Substitutions in a nanobody against a Kribbella RimI-like enzyme

The target is the ribosomal protein S18 acetylase RimI-like enzyme from Kribbella.

Target sequence: MQIRSYVDADLARLIDLTIDTFGPFFEDSFRPLVGETIFTRQHGDWRGDYHQEVAGLHDPAQHKYVAIAEENGVLLGYVAWNVEPARSKGTVALLAVSAAYRRSNAGTALCEHAFEAMRAAHAEYVEIGTGGDDFHAPARAFYESLGCVKLPLAVYFREL

Starting nanobody, numbered sequentially rather than by an antibody scheme: EVQLVESGGGLVQPGGSLRLSCAASGRTGSIYETGWFRQAPGKGRELVASINELLGSTYYPDSVEGRFTISRDNAKRMVYLQMNSLRAEDTAVYYCAAIRWGISWANYSYWGQGTQVTVSS

The predicted pose of the binder on its target:
């Protein structure tokens, strides 16, 4: 497994992986949870949102970076992070690992790569977010295994 | 899609004030944080104010603390930047930017086109 910087030729594969990784949350978890009205208003075009989001993740002029985990030309996953120099703060914006490789060390290696880059950019801490629902339970366990401290939050919806 | 449109830039004398506005449209209900950035010629964009839309907390770097104030009007889907005691070094293009929950974490993914602020005698 090799970790390397993003290049523009990677974009289509990253979009596909991102949609495959997070799409089930929107369609199988969030949509049935909140119902059609709230789903449509909040994330009715989540697929289009990810096309736009992933295309903007790598922008070094804005301190935004992407690294790829790859083996024999196969995309294992990616990490997107940024640094806010004014706050000495790093952020993991997205982490996606292919379903076939989720029990590998690819997620750990990607996060450690991003943490090293954040330290080199003088970040003093990192912020990472994930959901509190069942879809995100593996992500919560993963970040806790890296020594992250959790601040639980809740968001409530009600149709009127 | 979220669209952001800035307004209120212009020419002002040192010590003067301006109020910038950011109008949000589209699927704005999932916006969780809004920030104001500025970019002087030959420099990168720097964050000058942010407001968490859920908790109402704000952030300012030392360079503008006490002079700039971010605020919101949720009914109008507007975020404002009040800039007081303006200095020549505040001259820049000012951008409004937003983070949506559920898409990525803490990443400013939506940007306006910018509004010019010029502070000169």
């Amino acid at each position: 497994m090799q970790i390397r910087s993003y290049v523009d030729a990677d974009l289509a594969r990253l979009i596909d992986l991102t949609i495959d990784t997070f799409g089930p949350f929107f369609e199988d978890s969030f949509r049935p949870l909140v119902g059609e009205t709230i789903f449509t208003r909040q994330h009715g075009d989540w697929r289009g949102d990810y096309h736009q989001e992933v295309a903007g993740l790598h922008d070094p002029a804005q301190h935004k970076y992407v690294a790829i985990a790859e083996e024999n030309g196969v995309l294992l996953g990616y990490v997107a992070w940024n640094v806010e120099p004014a706050r000495s703060k790093g952020t993991v914006a997205l982490l996606a690992v292919s379903a076939a490789y989720r029990r590998s060390n690819a997620g750990t290696a990607l996060c450690e790569h991003a943490f090293e880059a954040m330290r080199a950019a003088h970040a003093e801490y990192v912020e990472i977010g994930t959901g509190g629902d069942d879809f995100h339970a593996p992500a919560r366990a993963f970040y806790e295994s890296l020594g992250c401290v959790k601040l639980p939050l809740a968001v409530y919806f009600r149709e009127l | 899609e979220v669209q952001l449109v800035e307004s209120g830039g212009g020419l002002v004398q040192p010590g003067g004030s301006l109020r910038l506005s950011c109008a949000a449209s589209g699927r704005t209900g999932s916006i969780y944080e809004t920030g104001w950035f500025r970019q002087a010629p030959g420099k990168g964009r720097e964050l000058v104010a942010s407001i968490n839309e859920l908790l109402g907390s704000t952030y300012y770097p030392d360079s503008v603390e006490g002079r700039f104030t971010i605020s919101r009007d949720n009914a109008k889907r507007m975020v404002y930047l009040q800039m007081n005691s303006l200095r020549a070094e505040d001259t820049a293009v000012y951008y409004c930017a937003a983070i949506r929950w559920g898409i990525s974490w803490a990443n400013y993914s939506y940007w306006g086109q910018g509004t010019q602020v010029t502070v000169s005698s």

All structures and binding effects here are computed, not measured, and may be mistaken.

1. I103L ranks higher than the starting design and becomes the reference. In CDR3, leucine keeps isoleucine's contacts with target His43, Asp49, Tyr50 and Glu53 and its backbone hydrogen bond to Tyr50, though it loses Phe26 in this model. Nearby, binder Tyr110 gains a hydrogen bond to Glu53 while binder Asn107 loses one. Moving the side-chain branch outward may let the loop settle better, but the contacts show no single cause.

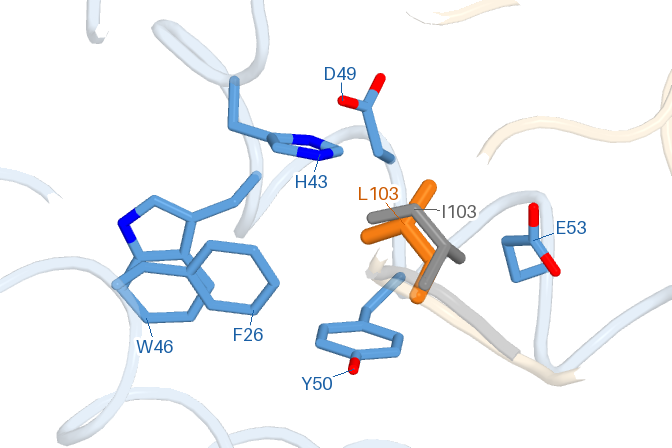
I103L among target Phe26, His43, Asp49, Tyr50 and Glu53, with the old side chain gray, the new one orange and target residues blue. Here and below, any dashes link polar atoms that lie close in one sampled model; the text counts only contacts that most of the models share.

2. With N107Y, predicted binding is much weaker. This CDR3 asparagine hydrogen-bonds to target Lys64 and rests against Ala93, both on strands. The mutant cannot be placed reliably on the target, so its contacts are unknown; a rigid aromatic ring may simply be too large here.

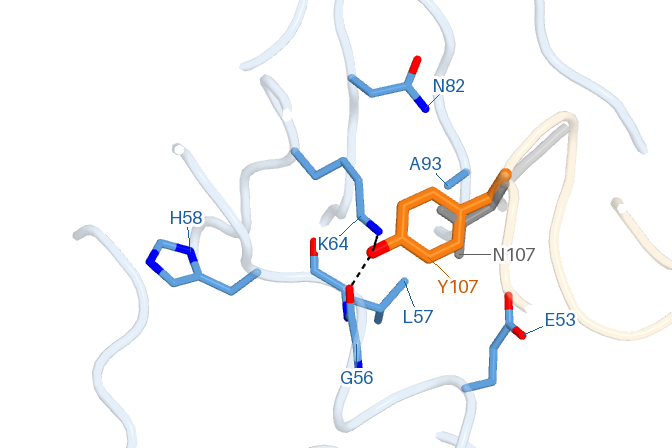
N107Y with target Glu53, Leu57, Lys64, Asn82 and Ala93.

3. G29L ranks far lower than the reference. The CDR1 glycine makes a backbone hydrogen bond to target Gln42, whereas leucine only grazes that residue, and binder Tyr110 also loses its hold on Glu53. Glycine probably permits a close approach or backbone shape that leucine does not.

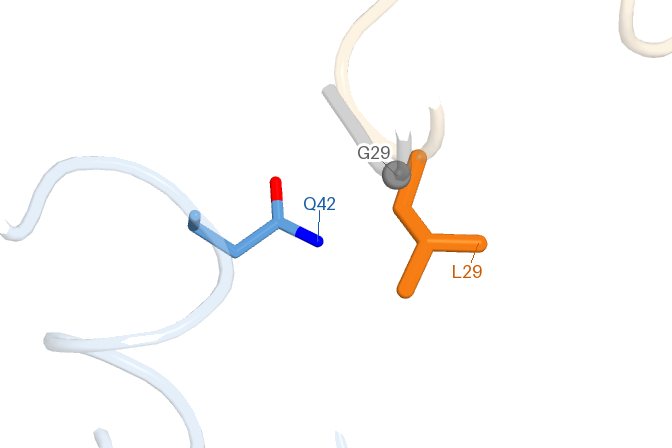
G29L beside target Gln42.

4. W105D is predicted to impair binding severely. The CDR3 tryptophan lies across target Glu127, Ile128 and Gly129 and hydrogen-bonds to Glu127. Aspartate keeps the main-chain hydrogen bond with target Ala93 and forms a bond to the Gly129 backbone, but loses Glu127 and Ile128. The likely cost is a broad packing surface given up, along with a negative charge placed near a glutamate.

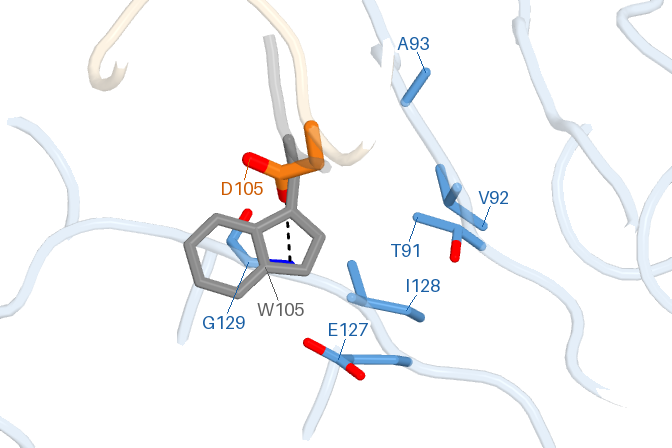
W105D with target Ala93, Glu127, Ile128 and Gly129.

5. L54W is predicted to improve binding and joins I103L in the reference. Leucine at this CDR2 position has no consistent contact with the target, while tryptophan reaches the strand residue Val155. Binder Trp101 also picks up target Phe25, though it packs less against Gln42. The larger ring seems to add a hydrophobic contact that leucine is too short to secure.

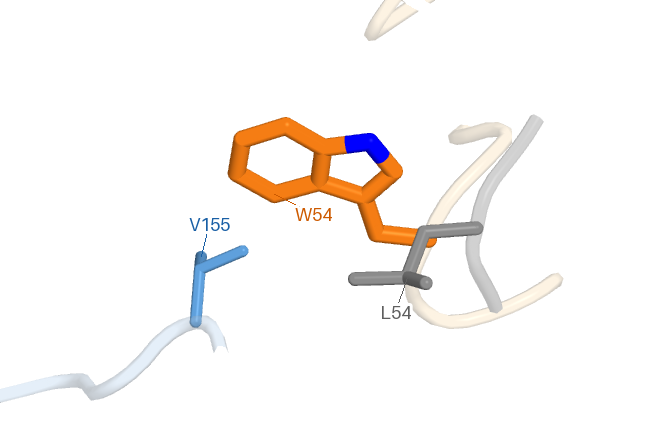
L54W next to target Val155.

6. R27A leaves predicted binding essentially unchanged, and the reference stands. The CDR1 arginine hydrogen-bonds to the backbone of target Thr40 and leans on Arg41 and Gly44; alanine merely brushes Arg41 and Gln42. Binder Trp101 also loses target Phe157. The arginine's contacts appear to contribute little, as is common for a flexible side chain at the edge of an interface.

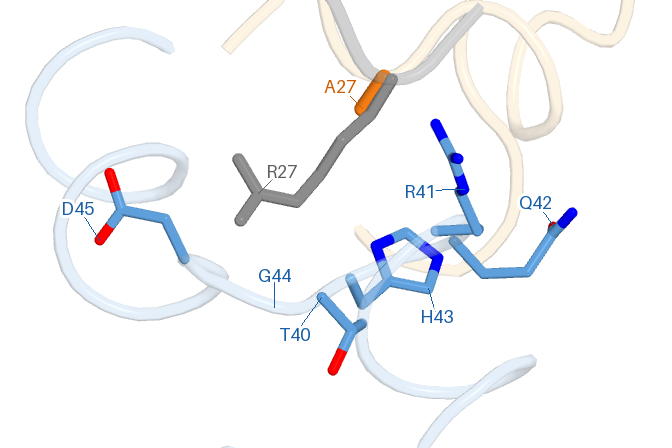
R27A alongside target residues Thr40 to Asp45.

7. R27S ranks about level with the reference and is not kept. Like alanine, serine gives up the bond to target Thr40 and makes only glancing contact with Arg41 and Gln42. Together, these mutants suggest that position 27 needs neither length nor positive charge.

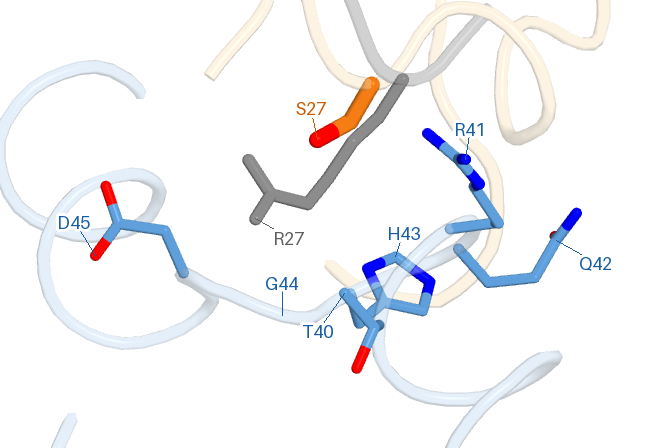
R27S alongside target residues Thr40 to Asp45.

8. For W101H, predicted binding is far weaker. The CDR3 tryptophan nestles among target Phe25, Phe30, His43 and Phe157. Histidine preserves the side-chain hydrogen bond to Gln42 and the backbone bond to His43, but loses the packing against this aromatic cluster. Since the polar bonds survive, the large hydrophobic ring is probably what counts.

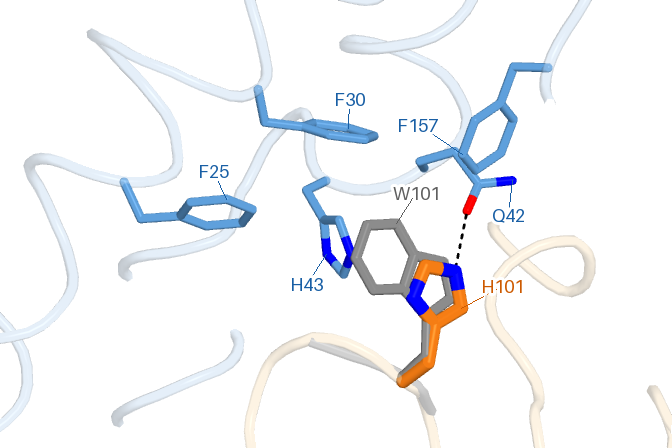
W101H with target Phe25, Phe30, Gln42, His43 and Phe157.

9. S104K ranks lower. The CDR3 serine hydrogen-bonds to target Glu53, on a helix, and sits against Ala93 and Leu94, on a strand. Lysine retains those neighbours, forms a salt bridge with Glu53 and reaches Leu57. These apparent gains do not explain the outcome; confining a long, charged side chain here may cost more than the salt bridge returns.

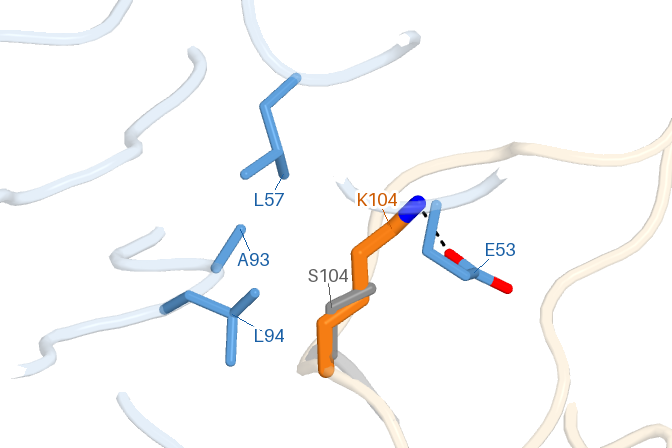
S104K with target Glu53, Leu57, Ala93 and Leu94.

10. R100K gives stronger predicted binding and is carried forward with I103L + L54W. Lysine keeps this CDR3 position's salt bridge to target Asp49 and lies against that residue, but drops arginine's hydrogen bonds to His43 and the Gln42 backbone. Binder Ser30 now bonds to that backbone, and binder Ser104 gains a backbone bond to Glu53 as binder Ser109 loses its bond there. The slimmer cation may supply the charge while letting its neighbours settle.

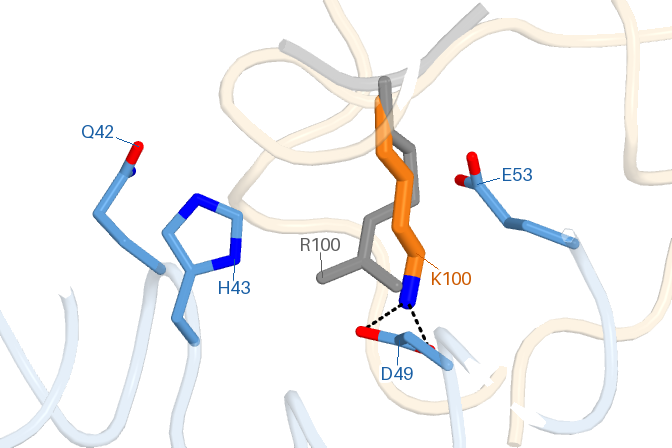
R100K with target Gln42, His43, Asp49 and Glu53.

11. L103W ranks far below the new reference. In that reference, leucine fits among target Phe26, His43, Asp49, Tyr50 and Glu53. With tryptophan, the modelling finds no dependable arrangement of the complex. A pocket that suits leucine plausibly lacks room for an indole ring.

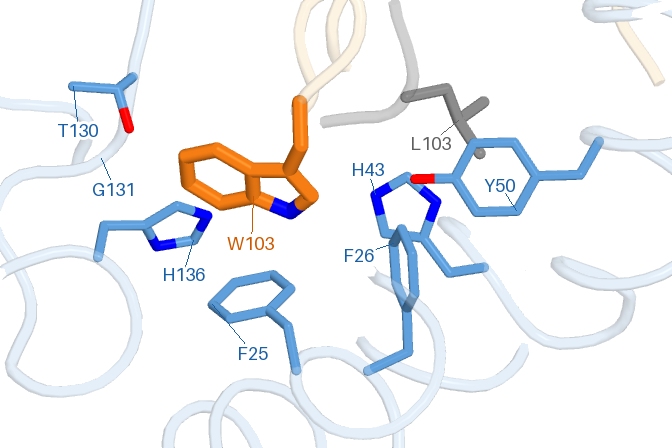
L103W with target Phe25, Phe26, His43, Tyr50 and His136.

12. W54L is predicted to impair binding, so tryptophan stays. Restoring leucine reduces the packing against target Val155 to a faint touch, and at target Glu53, binder Ser104 loses its backbone bond while binder Ser109 regains a hydrogen bond. The reversal supports the value of the larger ring with Lys100 present as well.

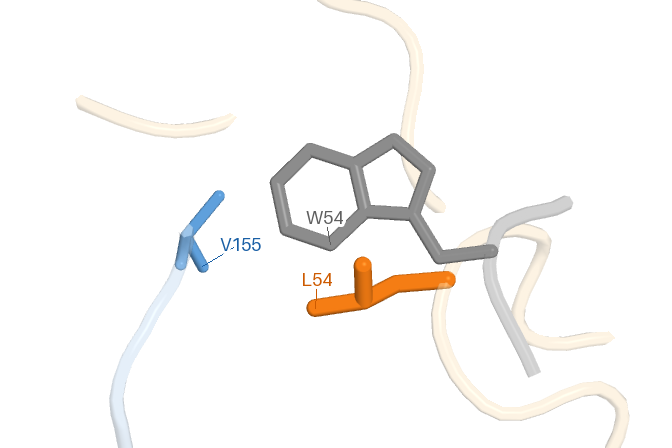
W54L next to target Val155.

13. Predicted binding is much weaker with W101T. Threonine keeps only the backbone hydrogen bond to target His43, losing both the aromatic cluster and the bond to Gln42. Binder Leu103 also slips away from His43. As with histidine, a smaller side chain apparently leaves the space among the target's phenylalanines unfilled.

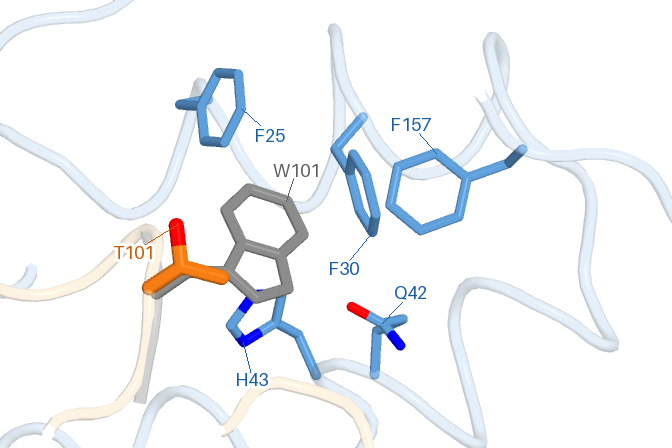
W101T with target Phe25, Phe30, Gln42, His43 and Phe157.

14. S109M ranks much lower. This CDR3 serine lies against target Glu53 and hydrogen-bonds through its backbone to Gln52. The mutant's position on the target is too uncertain to read contacts from, but methionine may be too long for a residue so close to the helix.

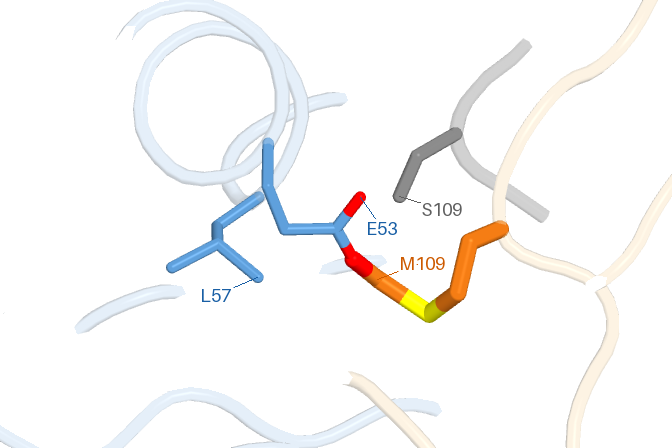
S109M with target Glu53 and Leu57.

15. L103A is predicted to impair binding heavily. Alanine holds the backbone bond to target Tyr50 and still meets Tyr50 and Glu53, but no longer reaches Phe26, His43 or Asp49. It probably underfills the pocket. Taken with isoleucine and tryptophan, this points to a narrow preference in size and shape, best met by leucine among those tried.

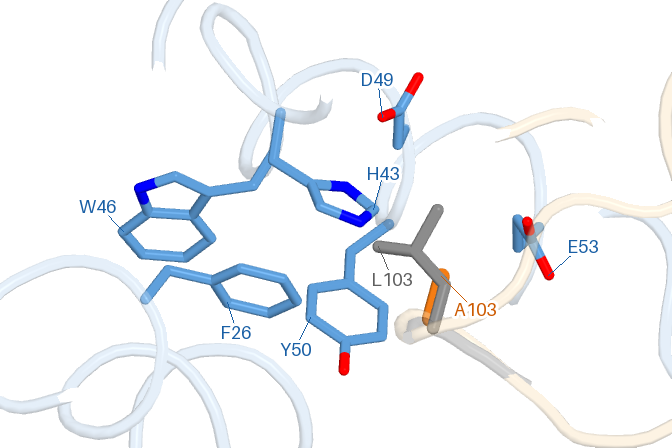
L103A with target Phe26, His43, Asp49, Tyr50 and Glu53.

16. S104K, now on the reference containing Lys100, ranks far lower. Here serine bonds to target Glu53 through both backbone and side chain while touching Ala93 and Leu94. The lysine mutant yields no trustworthy model of the complex. Lysine thus fares poorly in both backgrounds, consistent with a site suited to a small polar residue.

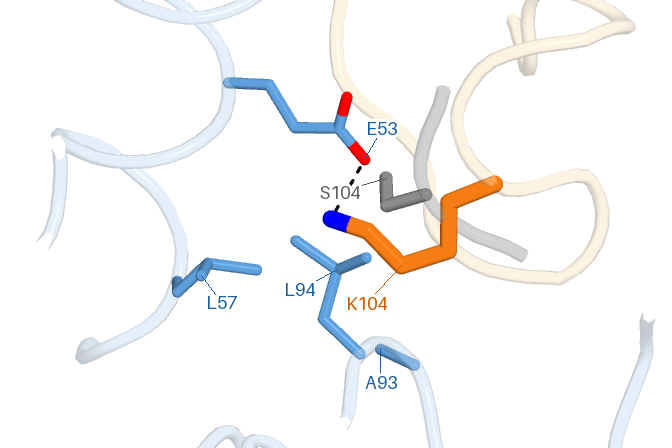
S104K with target Glu53, Leu57, Ala93 and Leu94.

The best design overall is L54W + R100K + I103L. It ranks far higher than the starting nanobody, and its interface is predicted with confidence.

Final sequence: EVQLVESGGGLVQPGGSLRLSCAASGRTGSIYETGWFRQAPGKGRELVASINEWLGSTYYPDSVEGRFTISRDNAKRMVYLQMNSLRAEDTAVYYCAAIKWGLSWANYSYWGQGTQVTVSS

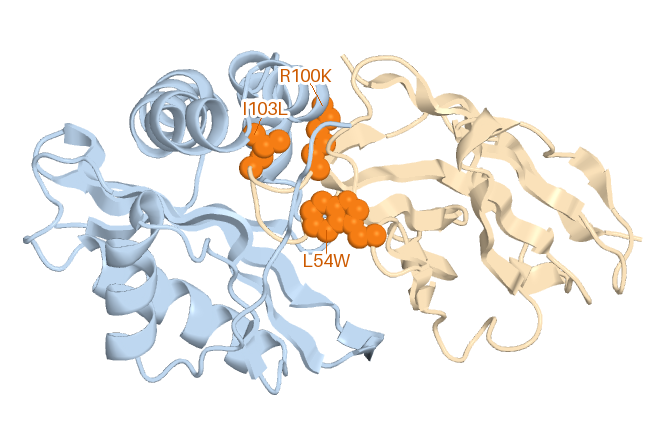
The final complex, with the target pale blue, the binder pale orange and side chains that differ from the start as orange spheres.

The predictions favor a binder whose CDR3 carries the interface with well-fitted hydrophobic side chains. They call for tryptophan at 101 among target Phe25, Phe30, His43 and Phe157, leucine at 103 between Phe26, His43 and Tyr50, and tryptophan at 105 across Glu127 to Gly129. In CDR2, tryptophan at 54 extends the contact to target Val155.

Around these anchors, the models prefer lysine to arginine at 100 opposite target Asp49, serines at 104 and 109 against Glu53, asparagine at 107 by Lys64, and glycine at 29 beside Gln42. Binder position 27 tolerates alanine or serine without gain. The predictions argue against shrinking the anchors, enlarging 103 to tryptophan, placing an acid at 105, or putting bulky side chains at 29, 104, 107 or 109, even where one offers a new salt bridge.